The starting design was a nanobody directed at the bacterial Stage V sporulation protein S. Nothing described here was made or tested, and all structures and effects on binding are predictions.

Target sequence: MEVLRVASSSNPKSVAGAIAAVLEQDKQVELLAVGAGAVNQAVKSIAVTRGYVAPKGIELLTMIAFAKIEIDGNEKTAIKFLVEAR

Starting nanobody: QVQLVESGGGLVQAGGSLRLSCAASGRTFSIKEMGWFRQAPGKERESVAAIILKYDVEHYADSVKGRFTISRDNSKNTVYLQMNSLKPEDTAVYYCAADRRIYIDPYVKPDYWGQGTQVTVSS

Numbering runs sequentially along each chain, without an antibody scheme. Residues numbered below 30 here are the target's, and the rest are the binder's unless stated otherwise.

The binder's CDR3 lay along a target strand and the loop after it. Ile102 and Ile104 made backbone hydrogen bonds with target Arg5, Arg101 and Tyr103 rested against that arginine, and residues 105 to 107 met Ser9. CDR2 faced a target helix, with Val57 on Ala18 and Tyr55 against Ala21, Val22 and Gln25. Tyr55 also hydrogen-bonded to Glu2 and Asp26, while Lys32 of CDR1 formed a salt bridge with Glu2. This design was the first template, meaning the best so far, on which each mutant was built and against which it was judged.

The first mutant had proline in place of Val57 and aspartate in place of Tyr107, and its predicted binding worsened sharply. The original residues had touched Ala18 and Ser9, but the mutant could not be placed reliably on the target. Proline may have distorted the CDR2 backbone, though either mutation could be responsible.

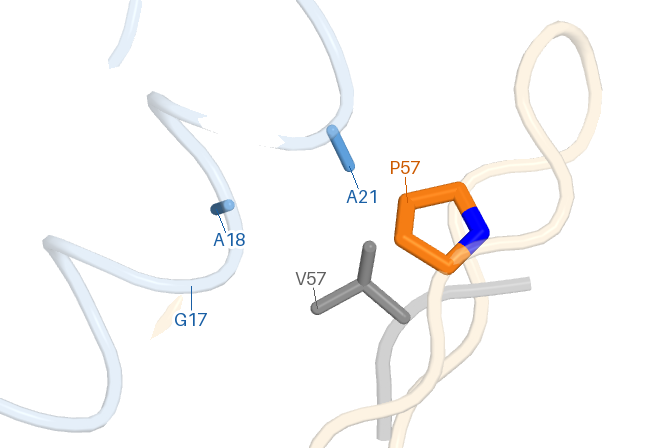
Proline in place of Val57 near target Gly17, Ala18 and Ala21, with the old side chain gray, the new one orange and target residues blue. In every panel, a dashed line is a polar contact in that particular model; some don't hold up in repeat predictions, and the text doesn't count them.

Arginine in place of Tyr55, with tryptophan in place of Pro106, was predicted to hurt binding badly. No dependable binding position emerged. Arginine might suit the acidic Glu2 and Asp26, but it lacks the ring that lay on the helix, and tryptophan is far bulkier than the proline beside Ser9.

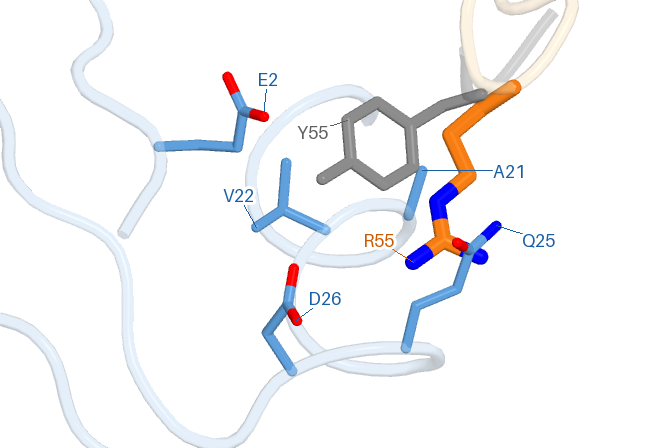
Arginine in place of Tyr55, overlaid on the template's pose near target Glu2, Val22 and Asp26.

The mutant with tyrosine in place of Ile104 and threonine in place of Tyr107 was expected to associate less readily than the template. Its placement was uncertain. Ile104 had fitted against Ser14 and Val15, where an aromatic ring may be too large.

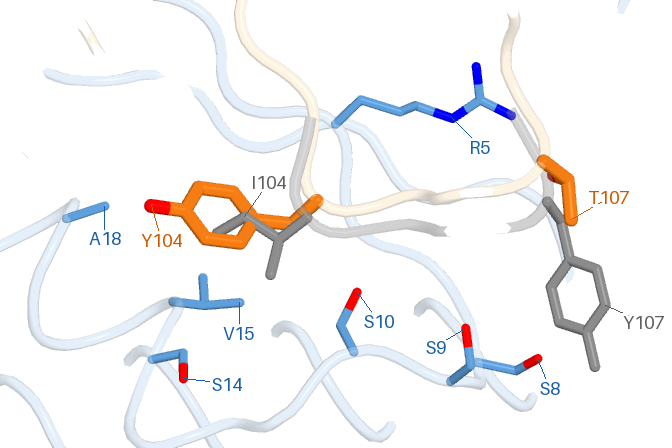
Tyrosine in place of Ile104 and threonine in place of Tyr107, near target Ser9, Ser14 and Val15.

With phenylalanine in place of both Ile52 and Tyr103, predicted binding was much weaker. Ile52 had only grazed Ala18, and Tyr103 had lain against Arg5. The model found no convincing complex, so added bulk at 52 could not be separated from the missing hydroxyl at 103.

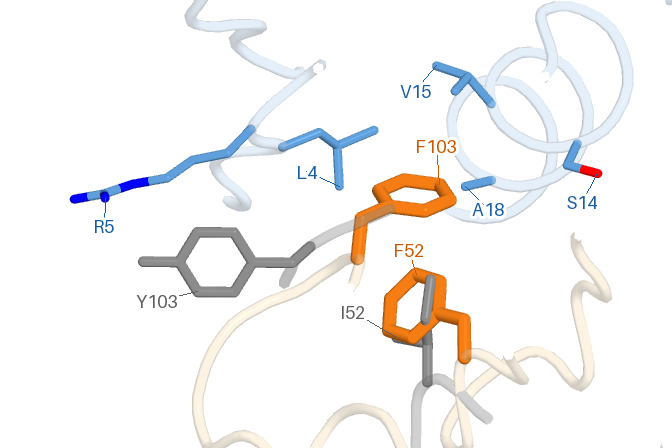
Phenylalanine in place of Ile52 and Tyr103, near target Arg5 and Ala18.

The binder bearing phenylalanine in place of Tyr55 and arginine in place of Tyr103 fell far short of the template in prediction. It had no clear binding position. Phenylalanine cannot hydrogen-bond to Glu2 or Asp26, and the new arginine might repel Arg5.

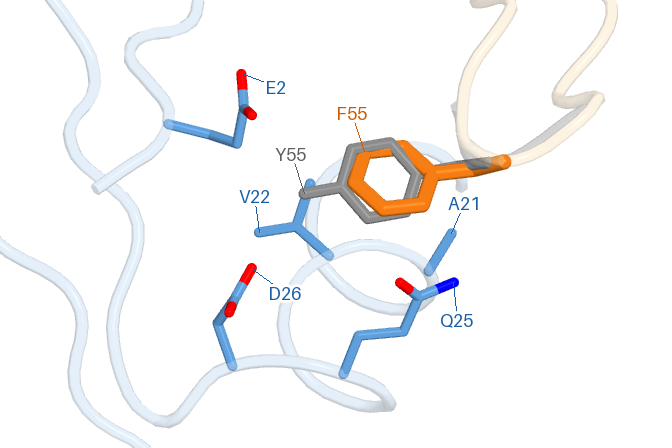
Phenylalanine in place of Tyr55, overlaid on the template's pose near target Glu2, Val22 and Asp26.

For valine in place of Ile104 and asparagine in place of Asp105, the predicted verdict was improved binding, and this mutant became the template. Val104 kept Ser14 and Val15 and added Ala18, although the backbone hydrogen bonds to Arg5 and Ser10 disappeared. Asn105 rested on Ser10, giving up the aspartate's contact with Ala7 and hydrogen bond to Ser9. The smaller valine may have let CDR3 settle against the helix, but neither mutation was tried alone.

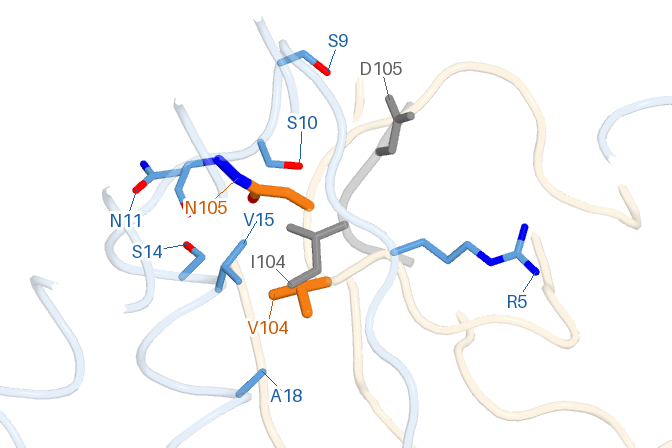
Valine in place of Ile104 and asparagine in place of Asp105, near target Ser10, Ser14, Val15 and Ala18.

Isoleucine in place of Tyr103, with histidine in place of Asn105, was predicted to damage binding severely. His105 kept Ser10 and gained a hydrogen bond to the Asn11 backbone, but Ile103 lost hold of Arg5. A flat ring can lie along an arginine side chain, and losing that arrangement may have outweighed the new bond.

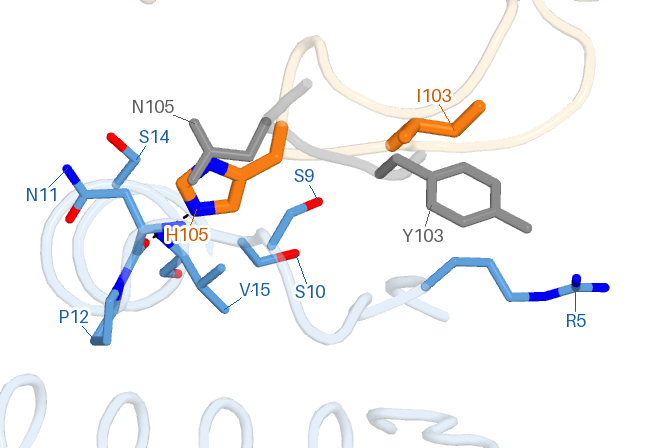
Isoleucine in place of Tyr103 and histidine in place of Asn105, near target Arg5, Ser10 and Asn11.

The mutant carrying arginine in place of Tyr55 and histidine in place of Tyr103 was expected to associate far less readily. It could not be positioned with confidence. Both tyrosine rings were gone, one from the helix and one from Arg5.

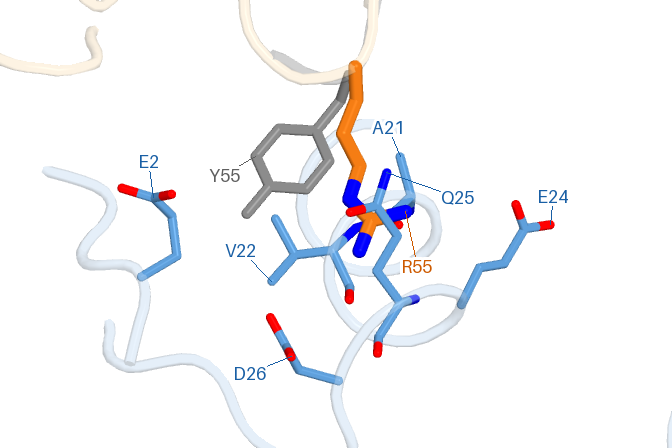
Arginine in place of Tyr55, overlaid on the template's pose near target Glu2, Ala21 and Gln25.

With alanine in place of Ile52 and isoleucine in place of Arg101, modelled binding was far weaker. Removing the positive charge beside Arg5 might seem helpful, but Arg101 had also packed against it, and Ile52, despite only brushing Ala18, may support the binder's loops. Without a reliable complex, the cause stayed open.

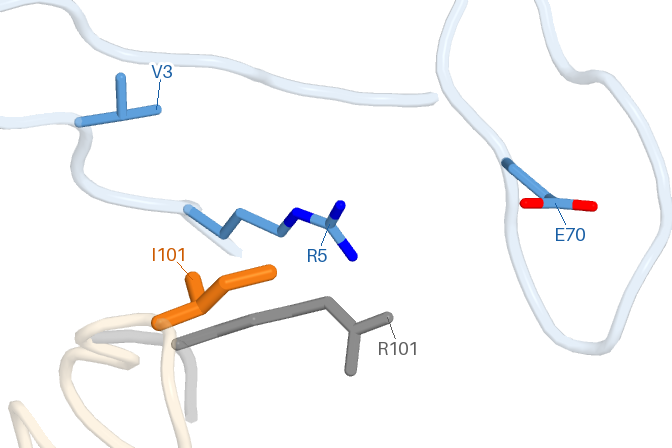
Isoleucine in place of Arg101, near the target's Val3, Arg5 and Glu70.

The binder bearing lysine in place of His59 and arginine in place of Lys109 greatly underperformed the template in prediction. No settled arrangement appeared. His59 had hydrogen-bonded to Ser14 in the template, while Lys109 had no lasting contact, which makes the histidine the likelier loss.

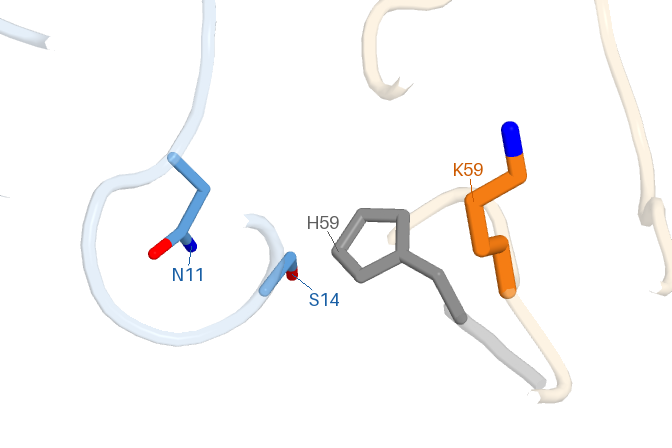
Lysine in place of His59, near target Asn11 and Ser14.

For tyrosine in place of Val57 and leucine in place of Tyr107, predicted binding improved greatly, and this mutant became the template. Val57 had by then only skimmed Ala18 and Ala21. Tyr57 covered both, along with Gly17, and hydrogen-bonded to the Ser14 backbone. Such small residues leave a shallow helix surface that suits a broad ring. Elsewhere, Tyr103 gained Ala7 and Asn105 gained a hydrogen bond to Ser14. Position 107 had no steady contact before or after, so Tyr57 probably mattered more, though it was not isolated.

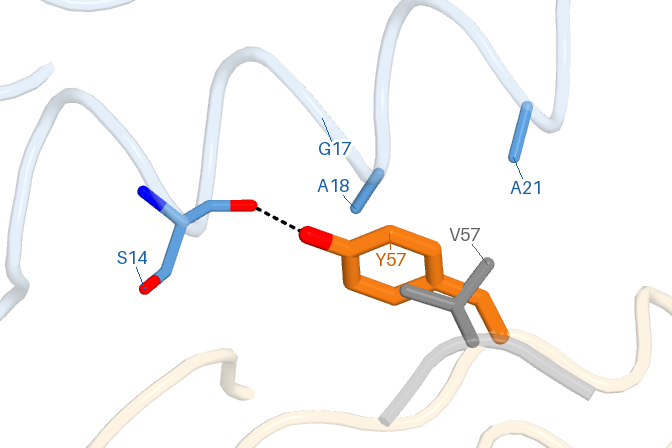
Tyrosine in place of Val57, near target Ser14, Gly17, Ala18 and Ala21.

Asparagine in place of Tyr57, with histidine in place of Asn105, was predicted to hurt binding greatly. Asn57 kept the two alanines but lost Gly17 and the bond to Ser14. His105 barely reached Asn11 and Ser14, both of which Asn105 had hydrogen-bonded. A new contact between His59 and Ser14 apparently could not compensate.

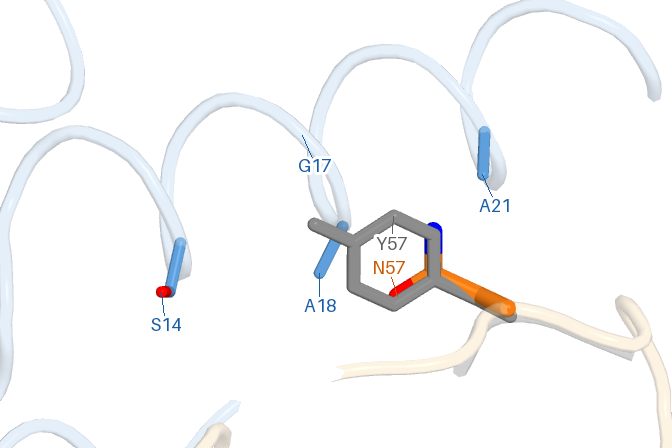
Asparagine in place of Tyr57, near target Ser14, Gly17, Ala18 and Ala21.

The mutant with arginine in place of Lys54 and isoleucine in place of Tyr103 was expected to associate much less readily. Yet Arg54 formed salt bridges with Glu2 and Asp26, which lysine had hardly reached, and Val104 gained a backbone hydrogen bond to Ser10. Ile103 kept Arg5 but lost Ala7. The contacts explain the large drop poorly, though the missing ring is again a suspect.

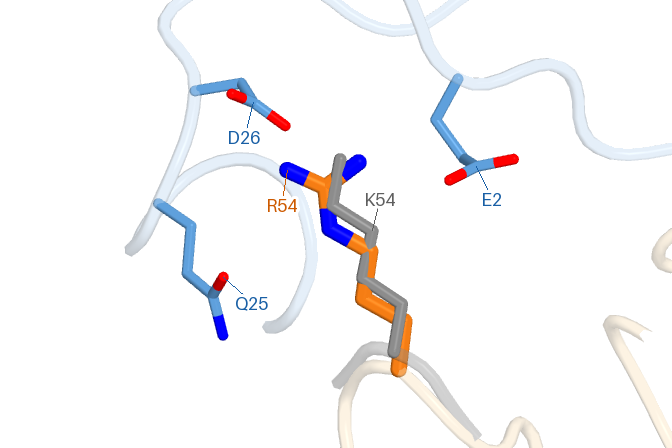
Arginine in place of Lys54, near target Glu2, Gln25 and Asp26.

With serine in place of Arg101 and phenylalanine in place of Ile102, predicted binding was much weaker. The complex was poorly defined. Ile102 had sat against Glu2 and Leu4 while pairing its backbone with Arg5. A ring might disturb that pairing, and serine offers little to replace the packing of Arg101.

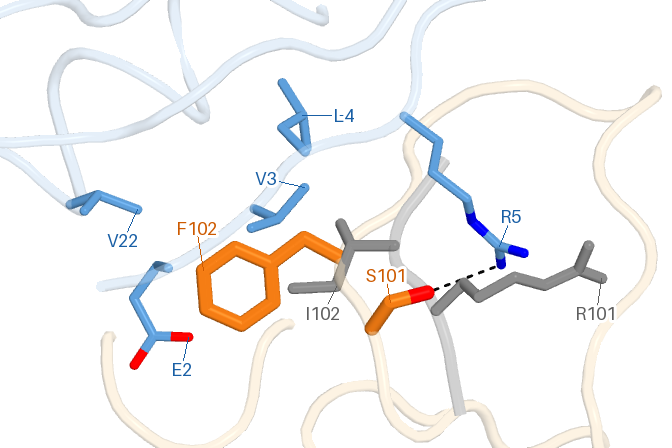
Serine in place of Arg101 and phenylalanine in place of Ile102, near target Glu2, Leu4 and Arg5.

The binder bearing valine in place of Ile52 and serine in place of Pro106 underperformed the template in prediction. Val52 lost the faint touch on Ala18, and Ser106 only brushed the loop where proline had packed on Ser9. Tyr103 also lost Ala7, and Asn105 lost Asn11, suggesting that the rigid proline had helped hold CDR3 in shape.

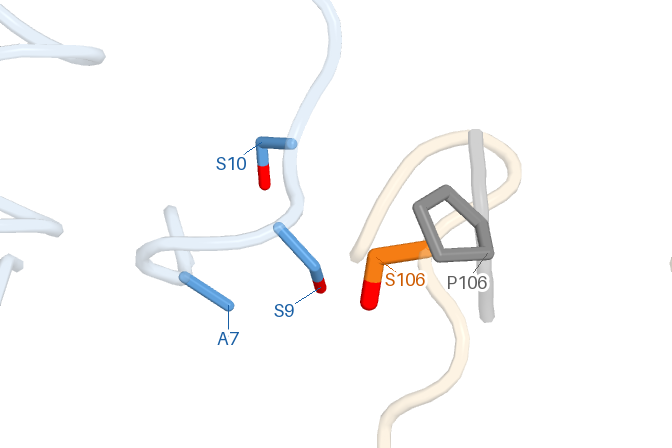
Serine in place of Pro106, near target Ala7, Ser9 and Ser10.

For glutamate in place of Tyr55 and threonine in place of Val108, predicted binding worsened sharply. Glu55 still touched Ala21 and Val22, but lost Gln25 and set a negative charge beside Glu2 and Asp26, the tyrosine's hydrogen-bond partners. Repulsion probably added to the loss of the ring. Thr108 gave up only marginal contacts with Ala7 and Ser9.

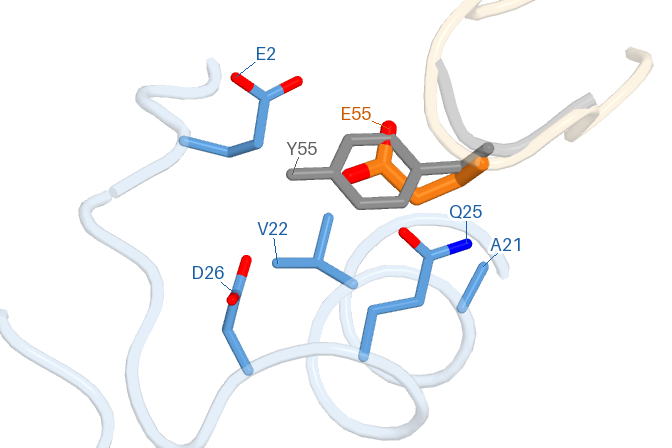
Glutamate in place of Tyr55, near target Glu2, Val22 and Asp26.

Lysine in place of Tyr55, with tryptophan in place of Tyr103, was predicted to impair binding severely. No trustworthy placement resulted. Lysine complements the acidic pair but cannot cover the helix as a ring does, and tryptophan may be oversized beside Arg5 and Ala7.

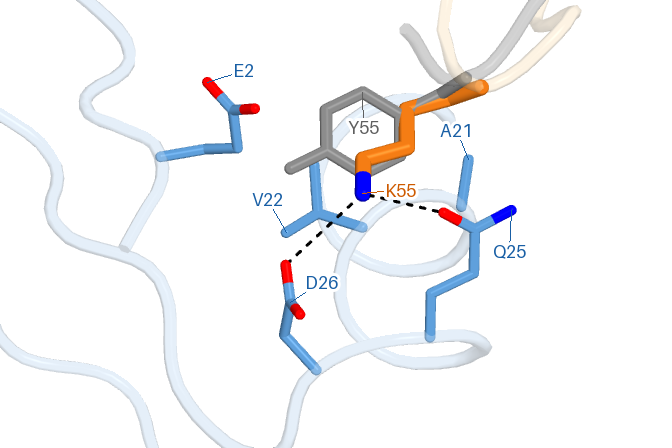
Lysine in place of Tyr55, near target Glu2, Gln25 and Asp26.

The mutant with asparagine in place of Tyr55 and leucine in place of Ile102 was expected to associate far less readily. Its position was unresolved. Asparagine is probably too short to span both helix and acidic pair, and leucine's different branching may fit less well against Leu4.

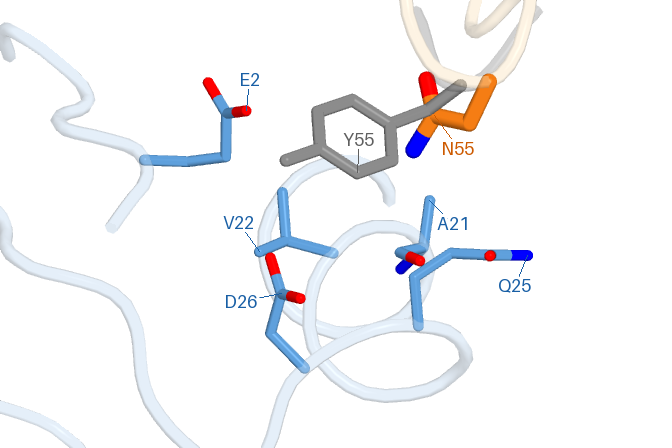
Asparagine in place of Tyr55, near target Glu2, Ala21, Val22 and Asp26.

The best design overall carried Tyr57, Val104, Asn105 and Leu107. It was predicted to bind far better than the start, with a confidently modelled interface.

Final nanobody: QVQLVESGGGLVQAGGSLRLSCAASGRTFSIKEMGWFRQAPGKERESVAAIILKYDYEHYADSVKGRFTISRDNSKNTVYLQMNSLKPEDTAVYYCAADRRIYVNPLVKPDYWGQGTQVTVSS

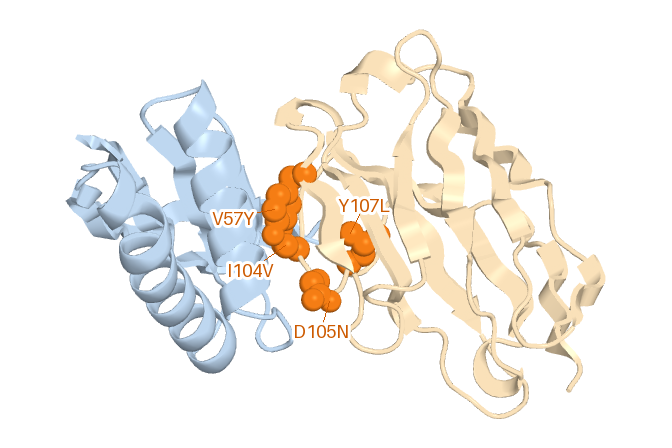
The final complex, with the target pale blue, the binder pale orange and side chains that differ from the start as orange spheres.

The predictions favor a binder that grips both the target's helix and its neighboring strand. On the helix, they favor Tyr57 over the small Gly17, Ala18 and Ala21, and Tyr55 packing nearby while hydrogen-bonding to Glu2 and Asp26, with Lys32 also pairing with Glu2. Along the strand, they favor Ile102 bonded through its backbone to Arg5, flanked by Arg101 and the ring of Tyr103. A compact Val104 suits Val15 and Ala18, Asn105 supplies hydrogen bonds to Asn11 and Ser14, and a rigid Pro106 rests on Ser9.

They argue against replacing Tyr55 or Tyr103, even with another aromatic residue, and against negative charge beside Glu2 and Asp26, a ring at 104, or disturbing the barely contacting Ile52. Because every mutant carried two mutations, each of these preferences remains an inference.